Q: What is the target here, and what is the starting design?
The target is a Knr4/Smi1-like domain-containing protein from a Gammaproteobacteria bacterium: MARPPVDEAEIERLRKQARKYSGCELPDELLEMLRNGEDGINSAVSPGFRLWSIEELTRGKDHAIEIDGFLMFASDDTGSTWGINAVTGEVLVFAPTAVFTSVAPSFAAFRAQLCC
The binder is a 77-residue minibinder, the first reference: SPNRLLEIAVLINAKTGKLAAVRSKEQFPGISAERRYAAIKALIPPDPEVDTQRFADKDYRTERVPVRRRDFVEQLQ

The two are predicted to dock like this:
């Protein structure tokens, strides 16, 4: 059977956590993906790319909320992470070399890339 | 190989000196960023590779430090 439906209380907890630790308002498009069960593996993005589940976003150890203003939401097999710049809304990848590289100007734009 | 190089990248808030991240291709689950940074500080060479980045209206210093994996793991003990 599929995963249980996303609890709106968990959504609200995640929003509070994102504001507290990352200074970031969660994009509605990310929340929609979580509500639709669209989290998980997507190797079209990169090998082992995984959009984190709401549970991983709210309860993950080693969660990458160490960087002010960078809300991380995905990882891959190389140790890169994807996140949102809280000031601009830009989506970036943060490499194992600690280098930020732009991916998309917003989460909505990033999500649209996945549909193409 | 005990001499295989592992590159550790450390991101530090340039204004406050606060540790922001410790990254490497090899993951160390259950070891905090602060503890990983403490381990690498003992191994930093005299002239580490340093770069700066601006992100979310903050400046960061990045230090990239190649170390023997054995030495880093020993410091984590």
């Amino acid at each position: 059977m599929a995963r249980p439906p996303v609890d709106e209380a968990e959504i609200e907890r995640l929003r509070k956590q994102a504001r507290k630790y990352s200074g970031c308002e969660l994009p509605d498009e990310l929340l929609e993906m979580l509500r639709n069960g669209e989290d998980g593996i997507n190797s079209a993005v990169s090998p082992g790319f995984r959009l984190w589940s709401i549970e991983e976003l709210t309860r993950g150890k080693d969660h990458a909320i160490e960087i002010d203003g960078f809300l991380m939401f995905a990882s891959d097999d190389t140790g890169s992470t994807w996140g949102i710049n809280a000031v601009t809304g830009e989506v970036l990848v943060f490499a194992p070399t600690a280098v930020f590289t732009s991916v998309a100007p917003s989460f909505a734009a990033f999500r649209a890339q996945l549909c193409c | 190989s005990p001499n295989r190089l592992l590159e550790i990248a450390v991101l530090i808030n340039a204004k406050t000196g606060k540790l922001a991240a410790v990254r490497s291709k090899e993951q160390f689950p259950g070891i905090s960023a602060e503890r990983r940074y403490a381990a690498i500080k003992a191994l930093i060479p005299p002239d580490p590779e340093v770069d700066t980045q601006r992100f979310a209206d903050k400046d960061y210093r990045t230090e990239r430090v190649p170390v023997r994996r054995r030495d880093f793991v020993e410091q984590l003990q």
How does it sit?

A: It lays two neighbouring strands and a third, more distant one against a largely greasy face of the target. On the first strand, the binder's Ala9 touches the target's Thr97 and Ala98, and Leu11 meets Ile67, Phe94 and Phe100. On the second, Ala21 sits on Ile67 and Phe94, while Arg23 covers Phe94 and Pro96 and its side chain hydrogen-bonds to Thr81 and to the backbone of Gly79. On the third, Gln53 hydrogen-bonds through its side chain to the backbone of Ala98 and Phe100, and Phe55 fills a pocket lined by Ile67, Gly69, Phe70, Asn85, Leu92 and Phe100. The structures and the verdicts on binding both come from a computer model judging predicted interfaces; nothing is measured.

Q: Take arginine 23 to lysine, on the second strand, where the arginine has the contacts just described. Is it a favourable change for binding the target?

A: No, it is predicted to be strongly unfavourable, so the starting design remains the reference. The model finds no placement it trusts for this mutant, so there are no new contacts to read. Lysine keeps the positive charge, so loss of charge cannot be the reason, and the contacts offer no other.

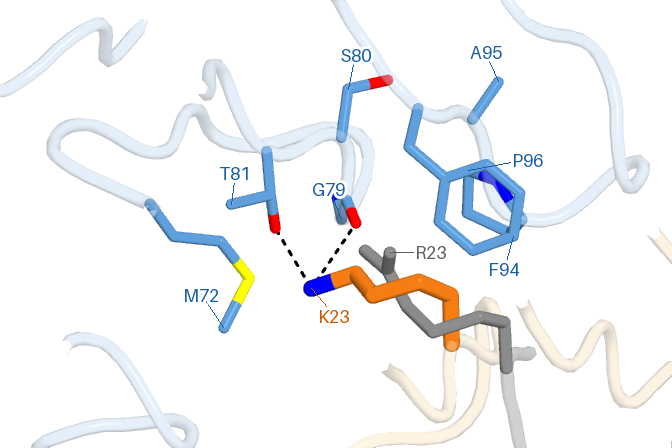
Arginine 23 to lysine, with the old side chain in gray, the new one in orange and target residues, including Gly79, Thr81, Phe94 and Pro96, in blue. Dashes in these pictures mark polar contacts in a single prediction; the text goes by what most predictions agree on, which may be fewer bonds.

Q: Next is arginine 36 to glutamine, on the first helix. The arginine only grazes the target's Glu66. Does the change strengthen how the binder holds onto the target?

A: Yes, binding is predicted to get stronger, and this mutant becomes the reference. Gln36 has no lasting contact with the target, while the binder's Arg23 now also reaches Ala98. That extra contact may help, but it hardly explains the gain, since a weak pairing of opposite charges is given up.

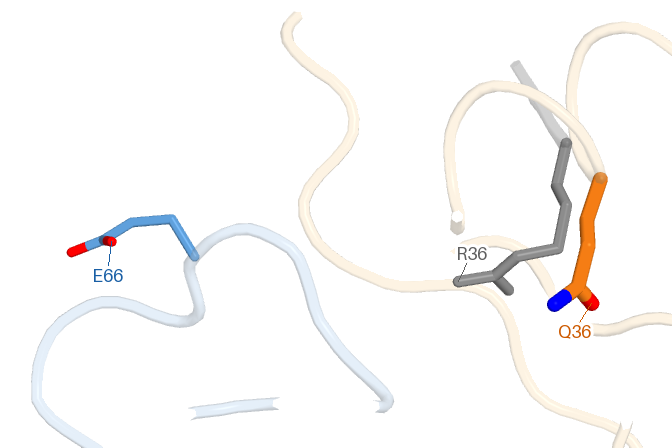
Arginine 36 to glutamine, beside the target's Glu66.

Q: With glutamine 36 in place, two changes come together: arginine 23 to glutamate, and tyrosine 60 to phenylalanine on the fourth strand. Arg23 covers the target's Phe94, Pro96 and Ala98 and bonds to the backbone of Gly79; Tyr60 grazes Ile67 and Asp68. What do they do to the binder's affinity?

A: They are predicted to lower it greatly, and the reference stands. The model cannot settle this mutant on the target with any confidence. Reversing the charge at position 23 is a plausible cause, but the pair is not separated, so the blame cannot be assigned.

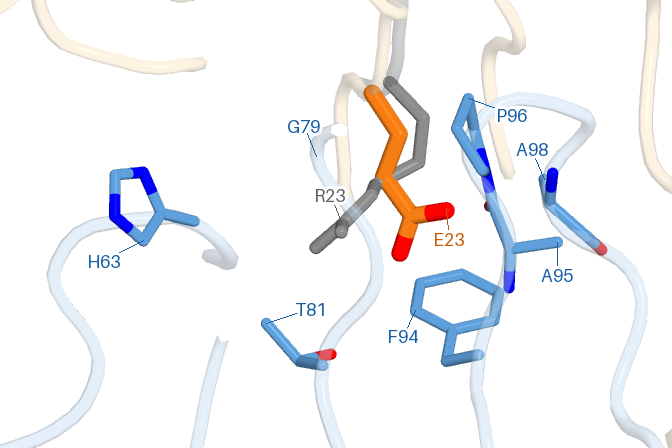
Arginine 23 to glutamate, laid onto the earlier design's pose, near the target's Gly79, Phe94, Pro96 and Ala98.

Q: Glutamine 27 to proline, in a loop, where the glutamine rests on the target's Gly79: does it strengthen or weaken the complex?

A: It is predicted to weaken it severely, so the reference is unchanged. Pro27 has no steady contact, and the whole binder shifts. Ala21 loses Ile67, Lys58 loses Asp68, and the side chain of Arg64 loses its hydrogen bond to the backbone of Thr97. Proline's rigidity probably suits this loop badly.

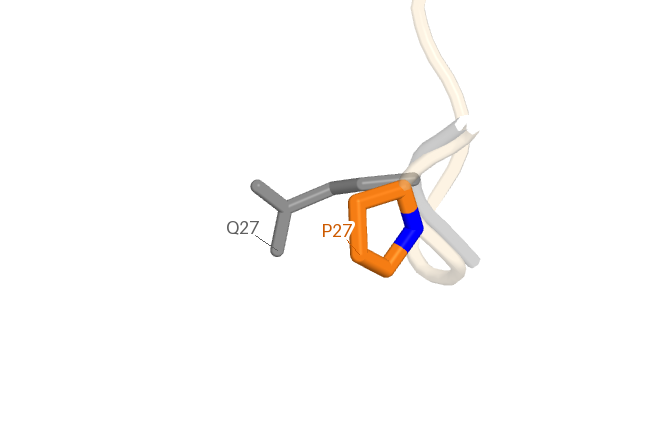
Glutamine 27 to proline, with the old binder laid onto the new pose and no target residue close enough to be drawn.

Q: Glutamate 7 to arginine lies on the first strand, at a residue with no steady contact with the target. Is it favourable for binding?

A: No, the prediction is strongly unfavourable, and the reference holds. No reliable placement emerges for the mutant. The change swaps a negative charge for a positive one, which may upset the binder itself, but contacts with the target do not explain the result.

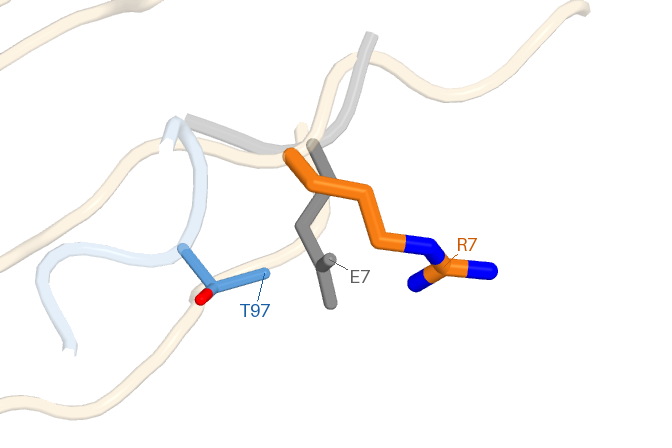
Glutamate 7 to arginine, laid onto the earlier design's pose, with the target's Thr97.

Q: Two loop changes arrive together: lysine 25 to glutamine and alanine 56 to proline. Lys25 lies on the target's Pro96, and Ala56 on Gly69. Do they strengthen the binder's hold?

A: No, binding is predicted to become much weaker, and neither change is kept. Gln25 merely grazes Thr78 and Pro96, while Pro56 keeps Gly69 and adds Val87. The shorter, uncharged side chain at position 25 may cost something, but the two changes are not tested apart.

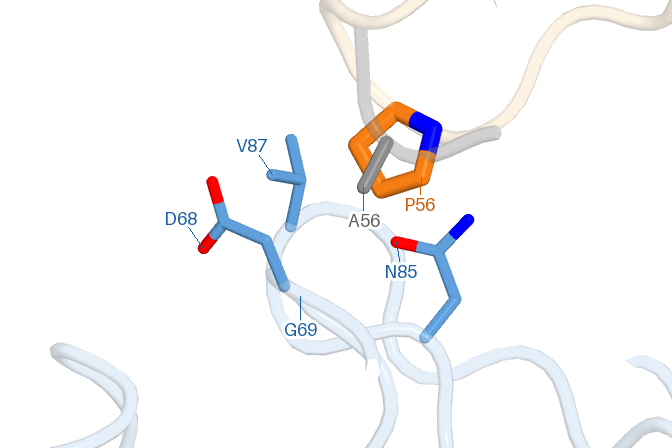
Alanine 56 to proline, near the target's Gly69 and Val87.

Q: Aspartate 51 to serine is on the third strand, and the aspartate has no steady contact with the target. What does the change do to affinity?

A: Nothing meaningful; affinity is predicted to hold steady, and the reference keeps Asp51. Ser51 makes no steady contact either. Elsewhere, Arg23 loses its bond to the backbone of Gly79 and its contact with Ala98, yet the verdict barely moves, which the contacts do not explain.

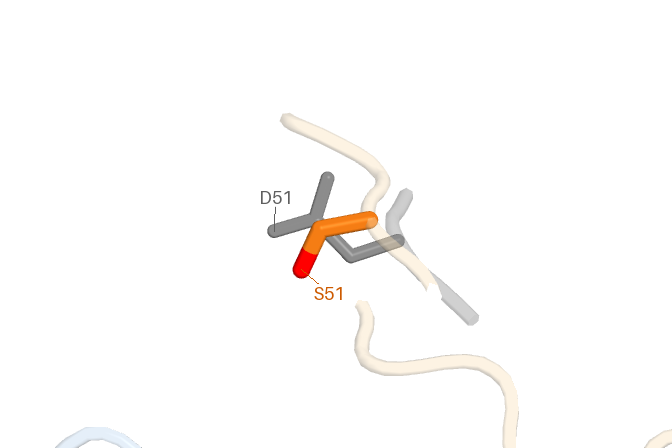
Aspartate 51 to serine, with no target residue close enough to be drawn.

Q: Now arginine 23 to lysine and aspartate 51 to serine are made together on the glutamine 36 reference. Arg23 touches the target's Phe94, Pro96 and Ala98 and bonds to the backbone of Gly79; Asp51 touches nothing steadily. Does the pair strengthen or weaken the complex?

A: It is predicted to strengthen it, and both changes carry forward. Lys23 lies along Ile65, Phe94, Ala95, Pro96 and Ala98, and its side chain bonds to Thr81 and to the backbone of Gly79. Ser51 still touches nothing, and Lys58 loses Asp68. Lysine probably suits this spot by pairing a long greasy stem with a charged tip. Yet the same lysine fares badly in the starting design, so its benefit seems to depend on the rest of the binder, and the credit belongs to the combination.

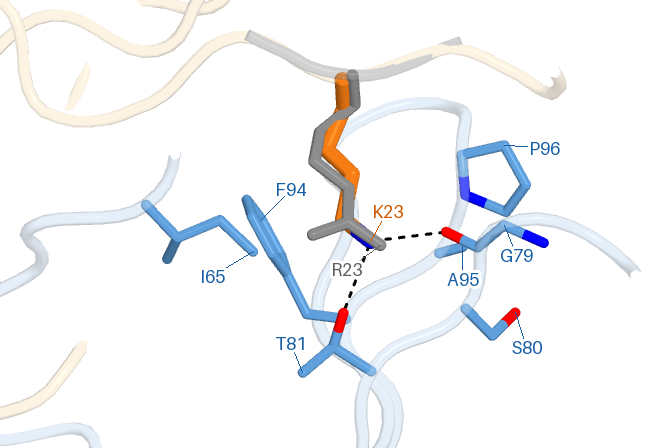
Arginine 23 to lysine, among the target's Ile65, Gly79, Thr81, Phe94 and Pro96.

Q: The reference now has Lys23, Gln36 and Ser51. Consider alanine 21 to isoleucine on the second strand with glutamine 53 to glutamate on the third. Ala21 touches the target's Ile65, Ile67 and Phe94; the side chain of Gln53 bonds to the backbone of Ala98 and Phe100. Is the pair favourable?

A: No, it is predicted to be strongly unfavourable, and the reference stays. The model gives no dependable placement, so the new contacts are unknown. Extra bulk at 21 and a new negative charge at 53 are both possible causes, and nothing here separates them.

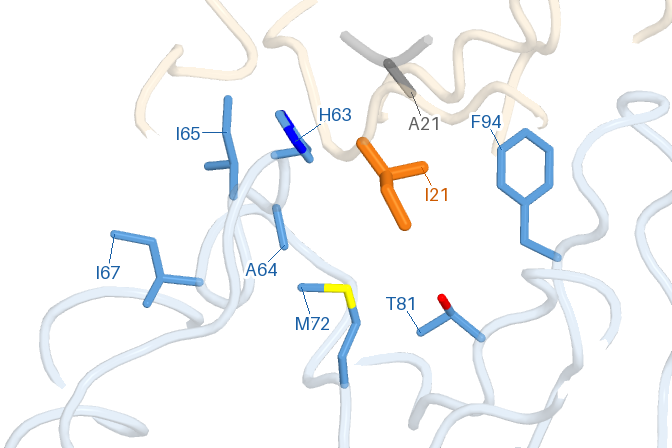
Alanine 21 to isoleucine, near the target's Ile65, Ile67 and Phe94.

Q: Valine 22 to leucine, on the second strand, comes with alanine 33 to serine, on the first helix. Val22 pairs backbone to backbone with the target's Ala64, and Ala33 rests on that same residue. Do the changes strengthen the binder's hold?

A: No, binding is predicted to get plainly weaker, and both are dropped. Leu22 has no steady contact, so the backbone pairing is gone, while the side chain of Ser33 gains a hydrogen bond to the backbone of Ala64. The lost pairing may outweigh the new bond, though the two changes are not separated.

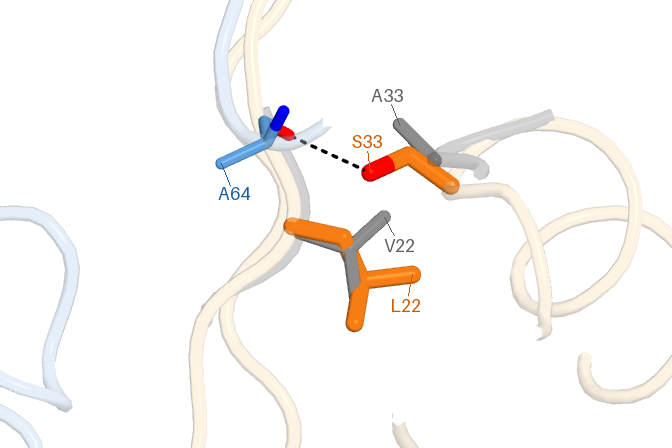
Valine 22 to leucine and alanine 33 to serine, around the target's Ala64.

Q: Leucine 11 to tryptophan and alanine 21 to leucine put larger side chains on the first two strands. Leu11 touches the target's Ile67 and Phe94; Ala21 touches Ile65, Ile67 and Phe94. What happens to affinity?

A: It is predicted to fall sharply, so the reference remains. Trp11 touches Ile67, Phe94, Ala98 and Phe100, and Leu21 keeps all three of alanine's contacts. Tyr60 gains Ile67 and a side-chain bond to the backbone of Asp68, and Lys58 regains Asp68, but Ala9 loses Thr97 and Lys23 loses Ala98. More contact does not mean a better prediction here; crowding by the added bulk is a possible reason, with neither change singled out.

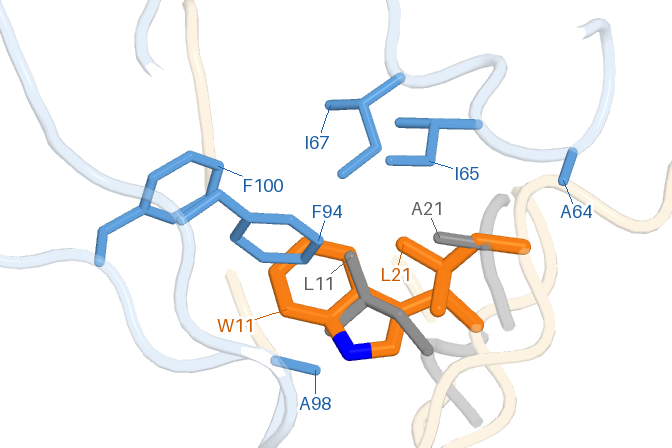
Leucine 11 to tryptophan and alanine 21 to leucine, near the target's Ile65, Ile67, Phe94 and Phe100.

Q: Alanine 21 to proline stands alone, at the same second-strand position facing the target's Ile65, Ile67 and Phe94. Does it strengthen or weaken the complex?

A: It is predicted to weaken it greatly, and alanine stays. No credible placement is found for the mutant. Proline generally fits poorly within a strand, so the strand itself is probably disturbed.

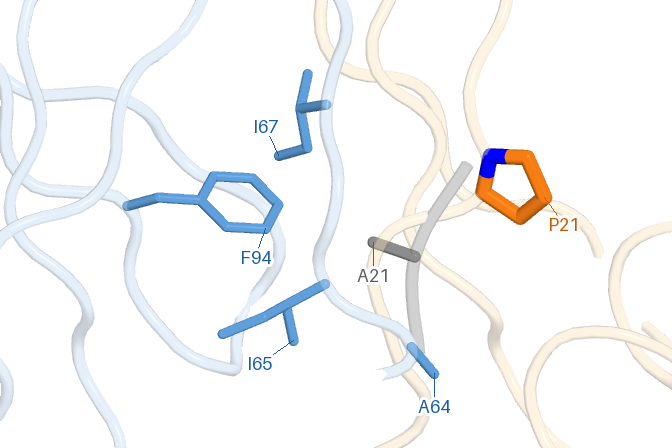
Alanine 21 to proline, near the target's Ile65, Ile67 and Phe94.

Q: Lysine 23 to tyrosine replaces the side chain that spans the target's Ile65, Phe94, Ala95, Pro96 and Ala98 and bonds to Thr81 and the backbone of Gly79. Is this favourable?

A: No, the prediction is strongly unfavourable, and Lys23 is retained. The model cannot place the mutant with confidence. Tyrosine could offer the greasy residues an aromatic ring, but it lacks lysine's positive charge and flexible reach, which may be what the site misses.

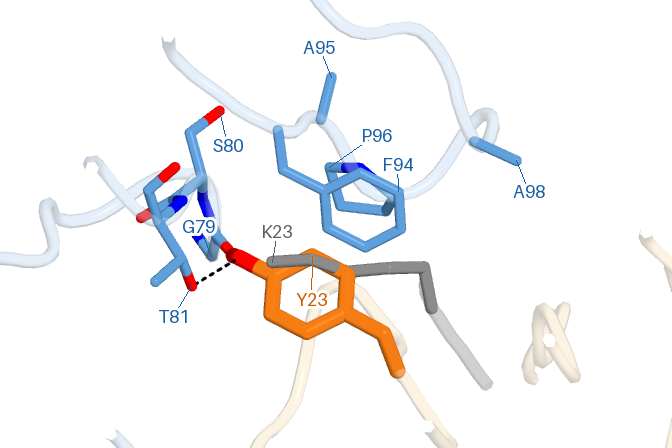
Lysine 23 to tyrosine, near the target's Gly79, Thr81, Phe94 and Pro96.

Q: Alanine 9 to serine, on the first strand, is paired with serine 32 to methionine, in a loop. Ala9 touches the target's Thr97 and Ala98, and Ser32 grazes His63 and Ala64. Does the pair strengthen the binder's hold?

A: No, binding is predicted to be far weaker, and the reference is untouched. The side chain of Ser9 bonds to the backbone of Thr97 but loses Ala98; Met32 touches nothing steadily, and Gln27 gains Gly79. A polar group at position 9 may suit this greasy edge less well, but the pair leaves that open.

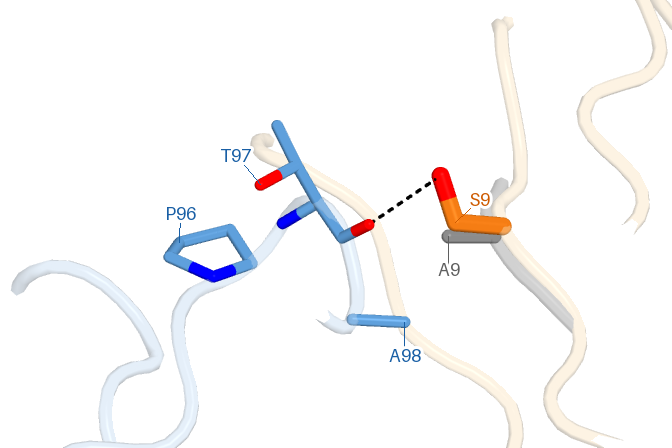
Alanine 9 to serine, near the target's Thr97 and Ala98.

Q: Serine 32 to proline changes that loop residue by itself, where the serine grazes the target's His63 and Ala64. What does it do to affinity?

A: Nothing meaningful is predicted, and Ser32 stays in the reference. Pro32 still grazes His63 but no longer Ala64. With so little contact before or after, a flat result is unsurprising.

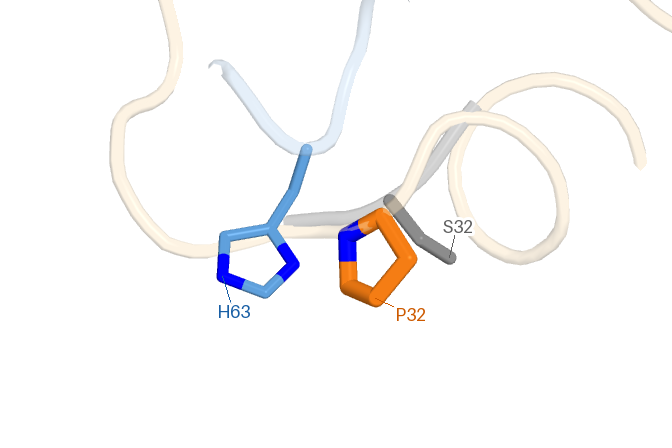
Serine 32 to proline, beside the target's His63.

Q: Glutamine 27 to arginine and aspartate 57 to glycine are both in loops. Gln27 grazes the target's Asp76 and Gly79, and Asp57 grazes Val87. Do they strengthen or weaken the complex?

A: Neither, by the prediction, and the reference is kept as it is. The side chain of Arg27 bonds to the backbone of Asp76 and Ser80 and rests on Gly79, while Lys23 gains a bond to the backbone of Phe94. Gly57 touches nothing steadily. The new bonds bring no predicted gain, and the contacts do not say why.

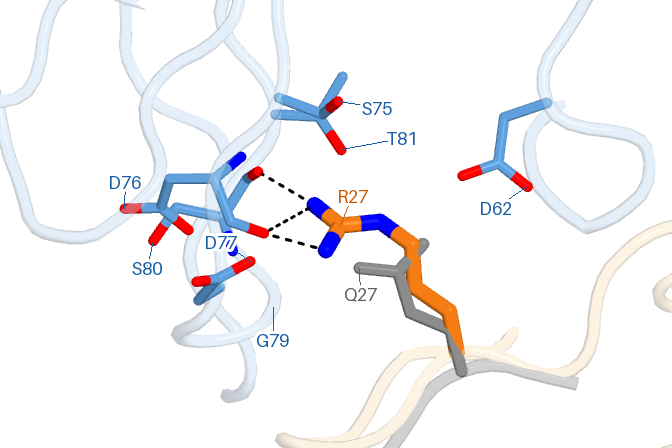
Glutamine 27 to arginine, near the target's Asp76, Gly79 and Ser80.

Q: Which design comes out best overall?

A: The one with Lys23, Gln36 and Ser51, predicted to bind far better than the starting design, with an interface the model is confident in.
Final sequence: SPNRLLEIAVLINAKTGKLAAVKSKEQFPGISAERQYAAIKALIPPDPEVSTQRFADKDYRTERVPVRRRDFVEQLQ

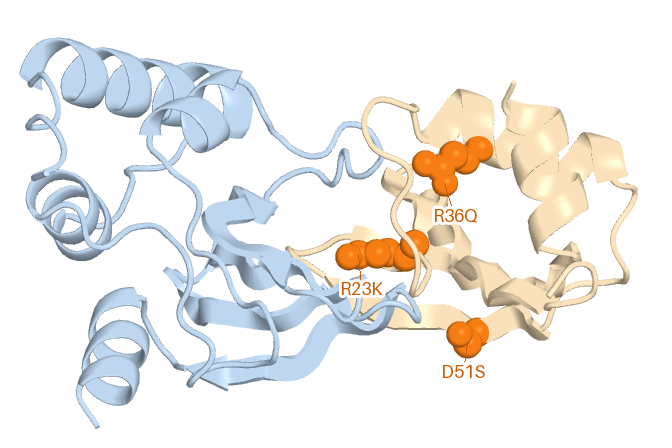
The whole final complex, with the target in pale blue, the binder in pale orange and the side chains that differ from the start as orange spheres.

Q: What, then, does this target want from a binder?

A: The predictions favor strands that lie closely on the greasy face around Ile65, Ile67, Phe94, Ala98 and Phe100. Position 21 favors a small alanine: proline alone does badly, and isoleucine and leucine fail too, though each with a partner. Position 23 favors a long side chain with a positive tip. Lysine serves well alongside Gln36 and Ser51, but not in the starting design, while tyrosine fails alone and glutamate fails in a pair.

Alanine 9, leucine 11, valine 22, lysine 25 and glutamine 53 are best left alone, with less certainty, because each is changed only alongside another residue. Phe55 fills its pocket and is never tested. Loop position 27 tolerates arginine, at least with Gly57, but not proline. Position 32 accepts proline, and position 36 does better with glutamine than arginine. Glu7 deserves caution despite having no steady contact.

What to avoid is proline in the second strand, added bulk where strands meet the target, and counting contacts as proof of a better design.